The target is a RHIM domain-containing protein from Actinomycetes.

Target sequence: MGLSDSLSLAALGAVALSEGITFLYDEARELLKRWRERRDREVVEVPGSAAGVLDAPLSAAEVADSVVARNAESLTSLRRALIEYAEEGRVPDPGDRGLLDTVDALRRVLEVAYGQRITFRGEQREPTGSGIDVAVEADVVEGYLAGLRARGGLHPGTEVRAEMRIGRVSAGGEAVGVDLDGRSG

Starting antibody Fv, numbered sequentially along each chain: VH: QVQLVQSGAEVKKPGASVKVSCKASGYTFLNHSINWVRQAPRQGLEWMGMIKPIMGLTRYAQKFKDRVTMTRDTSTSTVYMELSSLRSEDTAVYYCARIKRRPSEDDNDYWGQGTLVTVSS VL: DIVMTQTPLSLSVTPGQPASISCRSSESLDEDDEDTYLYWYLHKPGQPPQLLIYLVSDRFSGVPDRFSGSGSGTDFTLKISRVEAEDVGVYYCMQLHYYPITFGGGTKVEIK

A model of the two together, with the target as the first chain:
Amino acid sequence: MGLSDSLSLAALGAVALSEGITFLYDEARELLKRWRERRDREVVEVPGSAAGVLDAPLSAAEVADSVVARNAESLTSLRRALIEYAEEGRVPDPGDRGLLDTVDALRRVLEVAYGQRITFRGEQREPTGSGIDVAVEADVVEGYLAGLRARGGLHPGTEVRAEMRIGRVSAGGEAVGVDLDGRSG
Amino acid sequence: QVQLVQSGAEVKKPGASVKVSCKASGYTFLNHSINWVRQAPRQGLEWMGMIKPIMGLTRYAQKFKDRVTMTRDTSTSTVYMELSSLRSEDTAVYYCARIKRRPSEDDNDYWGQGTLVTVSS
Amino acid sequence: DIVMTQTPLSLSVTPGQPASISCRSSESLDEDDEDTYLYWYLHKPGQPPQLLIYLVSDRFSGVPDRFSGSGSGTDFTLKISRVEAEDVGVYYCMQLHYYPITFGGGTKVEIK
């Protein structure tokens, strides 16, 4: 988890933090809903957002099915951990480190899926729509592994830095830092 | 000690609007969402939406999205539900409710007494 | 939206006899080791809905032990071991698993 990014959330007051939690919660619900309704498609289309809680607009994204599938349990679990704040109206405490870590964890999963940063007004962080860093570590790759996979390419202004630490790639295995369309962008 | 007290019954004509109030007491108003649930005669319970008082953010059931507005006044600890373009099928008892996933002695489920809205020509 | 389907629509029960009400969700309400957000309410004429059972099987404070809930996944049951006159009303299941909140269609319980 990115503890420094959790600290940027601490700079938000309770109202702004509550709006941010609600935004991330709703984005996770929408992503999971669209993924469940995808049928046989390899990508999930997610609309952009001009929500006022963001420091800049969030661009529409095409999210690889495999990214959502790998993170579906985490998205569900992290979303549920925030349910009292998002649905029952509990006011978040900006001093609650566990809460901030949970909020940042959900944000990071969504950032990887969307291929762009999600930053709230009042944070000292790279702005919404800027690039993300991806780090992957695996001992052995027997199948396909990607640091980032973005169907349909990356949104304009997105910068990606992918770091991979792989022990070995077995015969038939493949490891890719950035995959812009599963096979092409 | 927790109470949700709603405004009185209303009679309206089709096409009008109604605004029902729900005054909260006995707890920290800003810390809990308020839901609105209705029941039309001979029909089941139907969730209409909710409001989070701290920032006034609302969620509406898709069925009501174009006709319902929920607001709050933090100075009086009161939420409001306004339903516009009323039809006869909007005749119902309207409830505000604080709903908890894990209710406990100190943090319970609470419902208002209900407000009958009658829409007749 | 998660559709909640209750059966039967109504019950006429001889006092002291058991009653059983079924609630089926259109998708699983289970999430690994998380709570299952399934609730039962009783709605009596002239009163707000009353919570009976929360989290599938936990009785709310003051609810008699003749009420019990059970189930998992998509299938849930409310049982009343001995129906009494005060149990008359319409019973609803409700889910808080996914927004929006949805209720079953209701089961009216009457005394013969």

All structures and binding outcomes here are computed predictions, not measurements.

The first mutant combines heavy-chain K100W with light-chain H97W and Y98Q, and its predicted binding is far weaker than that of the starting sequence. Originally, heavy-chain Lys100 forms a salt bridge with target Glu88, light-chain His97 hydrogen-bonds to target Arg80, and light-chain Tyr98 lies against target Arg29 and Arg79. The mutant cannot be placed reliably. Lost charge and added bulk are plausible causes, but no change is isolated.

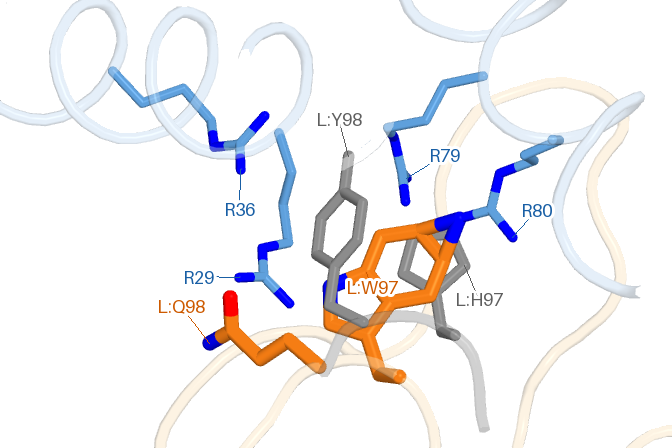
Light-chain H97W and Y98Q, with old side chains gray, new ones orange, and target Arg29, Arg36, Arg79 and Arg80 blue. In every panel, a dashed line is a polar contact in that particular model; only those that persist from model to model count as bonds in the text.

With heavy-chain I54L, computed binding goes up, and this mutant becomes the parent sequence on which further changes are made. Both isomers rest against target Val15 and Val91 from CDR-H2, while neighbouring heavy-chain Met55 moves from target Ser18 to Val15. Leucine branches farther from the backbone and may fit this hydrophobic patch more comfortably.

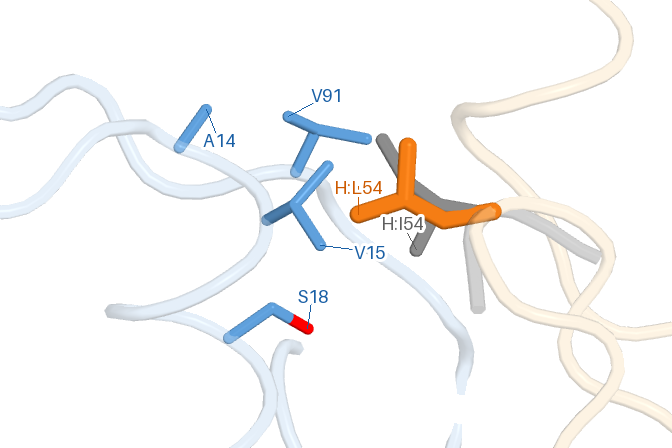
Heavy-chain I54L beside target Ala14, Val15, Ser18 and Val91.

Heavy-chain R101Y, in CDR-H3, scores below the parent sequence. Tyrosine preserves the packing against target Ile83, Glu87 and Glu88 and the backbone hydrogen bond to Glu88, but gives up arginine's salt bridges to the glutamates. Packing alone seems a poor substitute for positive charge here.

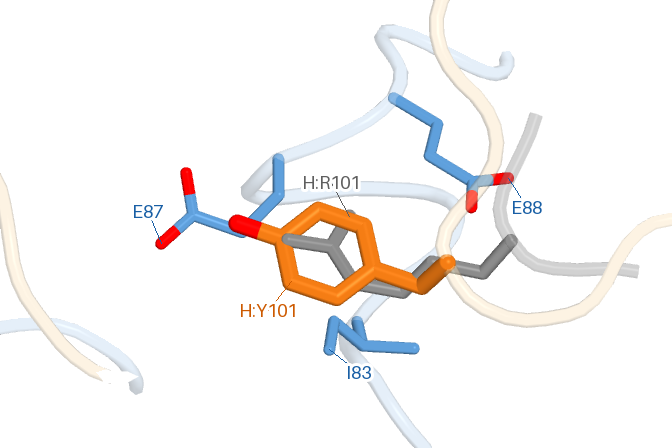
Heavy-chain R101Y with target Ile83, Glu87 and Glu88.

Heavy-chain L54R weakens predicted binding. Arginine leaves the target valines that leucine covers and only grazes target Glu19 and Thr22. The antibody shifts, losing backbone hydrogen bonds from heavy-chain Asn31 and Ser33 to target Arg90 and Glu88, respectively. A charged side chain probably cannot settle on the nonpolar patch.

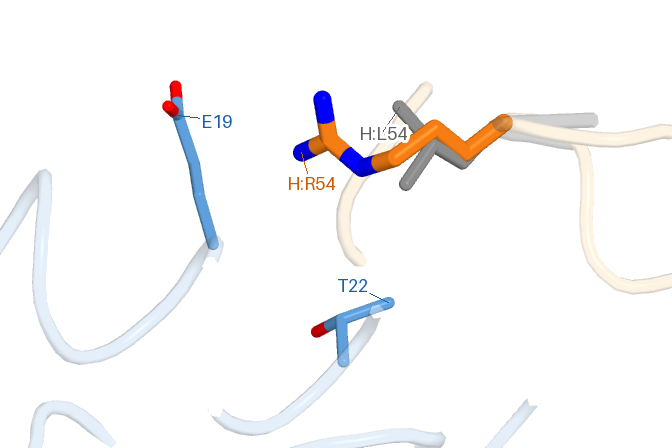
Heavy-chain L54R near target Glu19 and Thr22, with the parent antibody overlaid on the new pose.

Heavy-chain K52I raises computed binding and is carried forward. Lysine's hydrogen bonds to target Thr22 and the Ala86 backbone give way to isoleucine's contact with target Gly89. Nearby in CDR-H2, heavy-chain Met55 and Leu57 settle against target Ser18 and Thr22. This packing may outweigh the lost bonds, particularly since burying a lysine means stripping water from its charge.

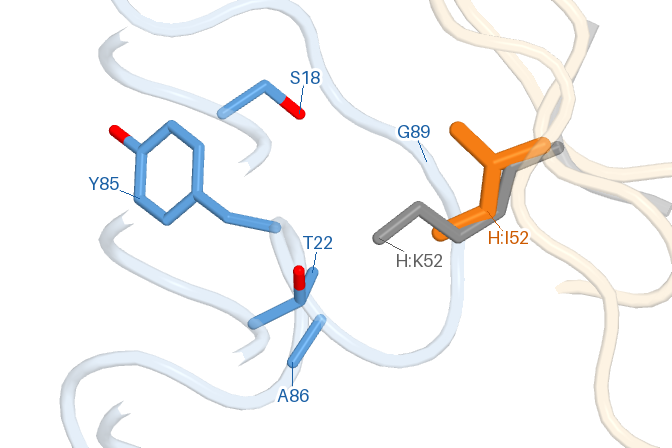
Heavy-chain K52I among target Ser18, Thr22, Tyr85, Ala86 and Gly89.

The mutant carrying heavy-chain H32K, R59Y and R101T scores far below the parent sequence. Heavy-chain His32 has little contact to lose, but the salt bridges from heavy-chain Arg59 to target Asp26 and from heavy-chain Arg101 to target Glu87 and Glu88 disappear. The antibody docks differently, with the new lysine against target Glu73 and the tyrosine at target Ala81 and Thr102. Removing the arginines is a likely cause, though the changes are not separated.

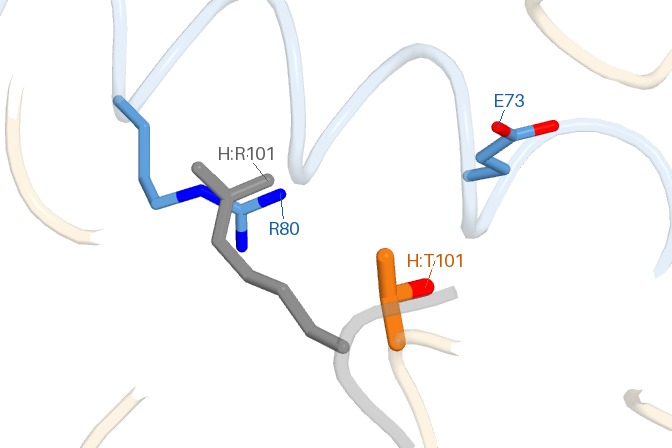
Heavy-chain R101T near target Glu73 and Arg80, with the parent antibody overlaid on the new pose.

Heavy-chain R101H with light-chain E31D and Y98H leaves predicted binding about the same, and the parent sequence stays. The binding mode nevertheless differs. Heavy-chain His101 meets target Glu73, Thr76 and Ser77, away from arginine's partners. Light-chain Asp31 retains a salt bridge to target Arg80, and light-chain His98 hydrogen-bonds to target Glu88. The new contacts may offset those lost, so histidine is not shown to replace arginine in place.

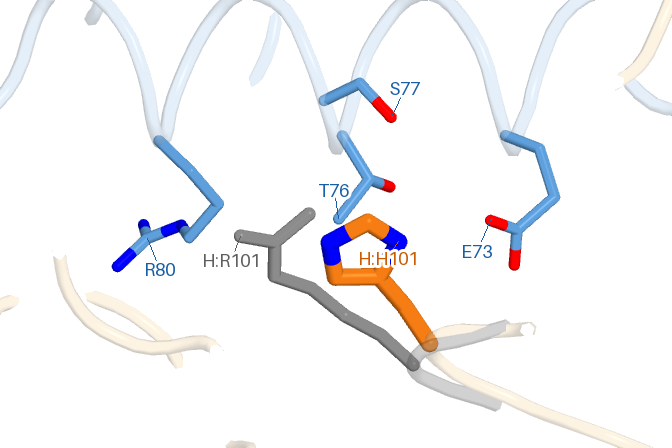
Heavy-chain R101H with target Glu73, Thr76, Ser77 and Arg80, the parent antibody overlaid on the new pose.

Computed binding falls sharply with heavy-chain S33R. This CDR-H1 serine sits against target Glu88 and hydrogen-bonds to the target backbone at Glu87 and Glu88. Such a close approach probably leaves no room for arginine, although the mutant yields no dependable structure to confirm it.

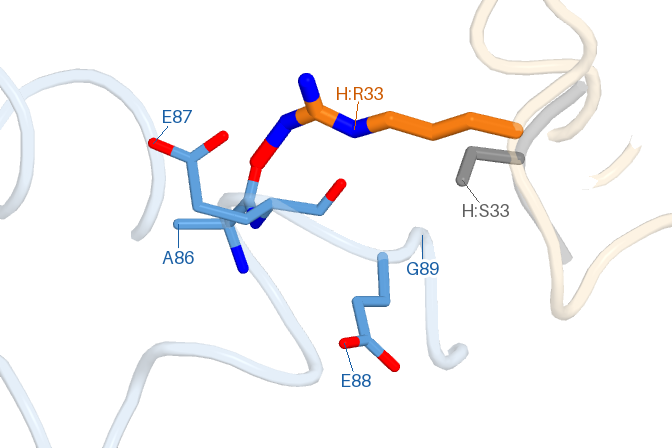
Heavy-chain S33R beside target Ala86, Glu87, Glu88 and Gly89.

Heavy-chain N31D and S33N, together with light-chain H97R, make predicted binding much weaker. In the parent sequence, heavy-chain Asn31 is peripheral, heavy-chain Ser33 holds the target backbone, and light-chain His97 makes a backbone hydrogen bond to target Arg80. The mutant's placement is uncertain. Crowding at the serine's site is one possible cause, and repulsion between the new arginine and target Arg80 is another.

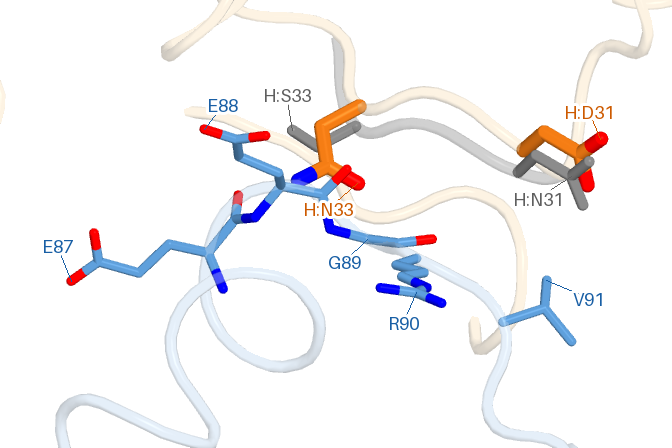
Heavy-chain S33N and N31D near target Glu87 through Val91, with the mutant overlaid on the parent pose.

Heavy-chain I52K, M55D and L57I together score above the parent sequence, and this mutant replaces it. The restored lysine keeps the contact with target Gly89 and hydrogen-bonds to target Ser18, Thr22 and the Tyr85 backbone. Aspartate hydrogen-bonds to target Ser18 where methionine only packs, and heavy-chain Ile57 touches target Glu19 as well as Thr22. The aspartate may help position the lysine and balance its charge, but the gain belongs to the combination.

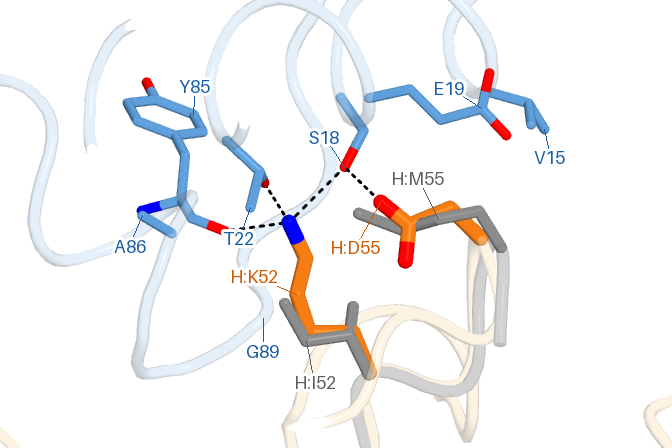
Heavy-chain I52K and M55D with target Ser18, Glu19, Thr22, Tyr85 and Gly89.

With heavy-chain L54Y and D55N plus light-chain H97Y, computed binding goes down steeply. Heavy-chain Tyr54 still covers target Ala14, Val15 and Val91, but heavy-chain Asn55 and Lys52 both lack the earlier hydrogen bonds to target Ser18. At light-chain position 97, the backbone hydrogen bond switches from target Arg80 to Arg29. The disturbed polar network may explain the drop, though the bulky tyrosines could also contribute.

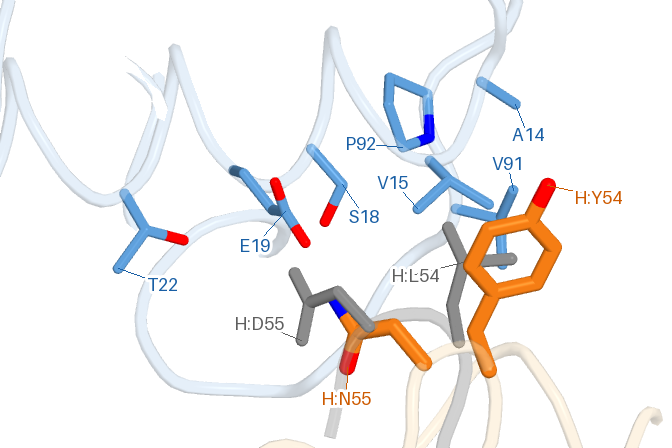
Heavy-chain L54Y and D55N with target Ala14, Val15, Ser18, Glu19 and Val91.

Predicted binding is far weaker for heavy-chain K52S, and no reliable complex emerges. Serine is presumably too short to reach target Ser18, Thr22 and Tyr85 as lysine does, and too small to pack like isoleucine.

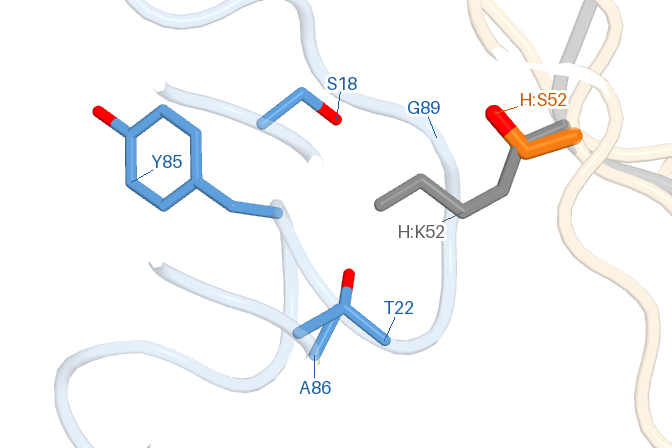
Heavy-chain K52S among target Ser18, Thr22, Tyr85, Ala86 and Gly89.

Heavy-chain N31T scores about level with the parent sequence and is not kept. Asparagine merely brushes target Glu88 through Val91, whereas threonine rests on Val91. Meanwhile, heavy-chain Leu54 loses contact with target Ala14. This edge of CDR-H1 appears to tolerate a modest change.

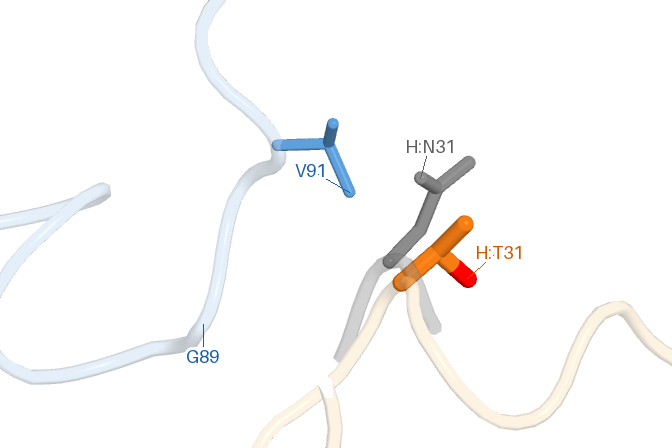
Heavy-chain N31T beside target Gly89 and Val91.

Heavy-chain K52T lowers computed binding greatly. Threonine makes none of lysine's hydrogen bonds and scarcely reaches target Gly89. The antibody shifts, heavy-chain Ser33 loses its bonds to the backbone of target Glu87 and Gly89, and heavy-chain Asp55 approaches the like charge of target Glu19. Since isoleucine is favored at position 52 alongside heavy-chain Met55, lysine may matter most once the aspartate is present.

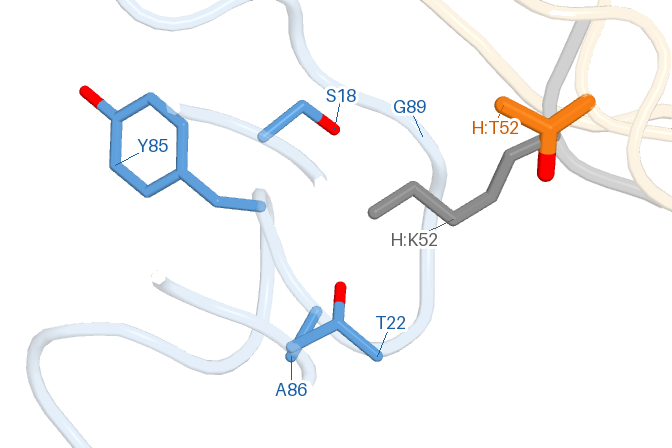
Heavy-chain K52T with target Ser18, Thr22, Tyr85, Ala86 and Gly89.

The best design of the series differs from the start by heavy-chain I54L, M55D and L57I. Its predicted binding is far stronger, and its interface is modelled with confidence.

Final sequence: VH: QVQLVQSGAEVKKPGASVKVSCKASGYTFLNHSINWVRQAPRQGLEWMGMIKPLDGITRYAQKFKDRVTMTRDTSTSTVYMELSSLRSEDTAVYYCARIKRRPSEDDNDYWGQGTLVTVSS VL: DIVMTQTPLSLSVTPGQPASISCRSSESLDEDDEDTYLYWYLHKPGQPPQLLIYLVSDRFSGVPDRFSGSGSGTDFTLKISRVEAEDVGVYYCMQLHYYPITFGGGTKVEIK

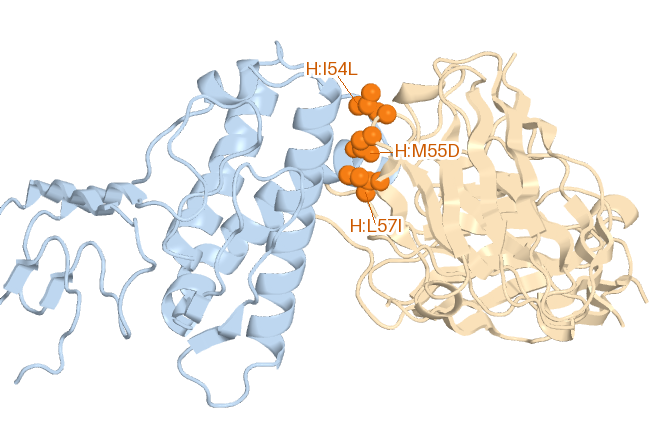
The final complex, with the target pale blue, the antibody pale orange, and side chains that differ from the start as orange spheres.

Against this target, the predictions favor positive charge facing the acidic residues: heavy-chain Arg101 at target Glu87 and Glu88, supported by heavy-chain Lys100 at Glu88 and heavy-chain Arg59 at Asp26. Of these, only Arg101 is tested alone. They also favor a small serine at heavy-chain position 33, close to the target backbone, and leucine at heavy-chain position 54, over target Ala14, Val15 and Val91. Along the target helix bearing Ser18, Glu19 and Thr22, heavy-chain Lys52, Asp55 and Ile57 are preferred as a set. Light-chain Glu31, Tyr37, His97 and Tyr98 surround target Arg80, though their individual importance is unresolved.

The predictions disfavor arginine at heavy-chain positions 33 and 54, a short polar residue at heavy-chain position 52 alongside Asp55, and trading the salt bridges of heavy-chain Arg101 for aromatic packing.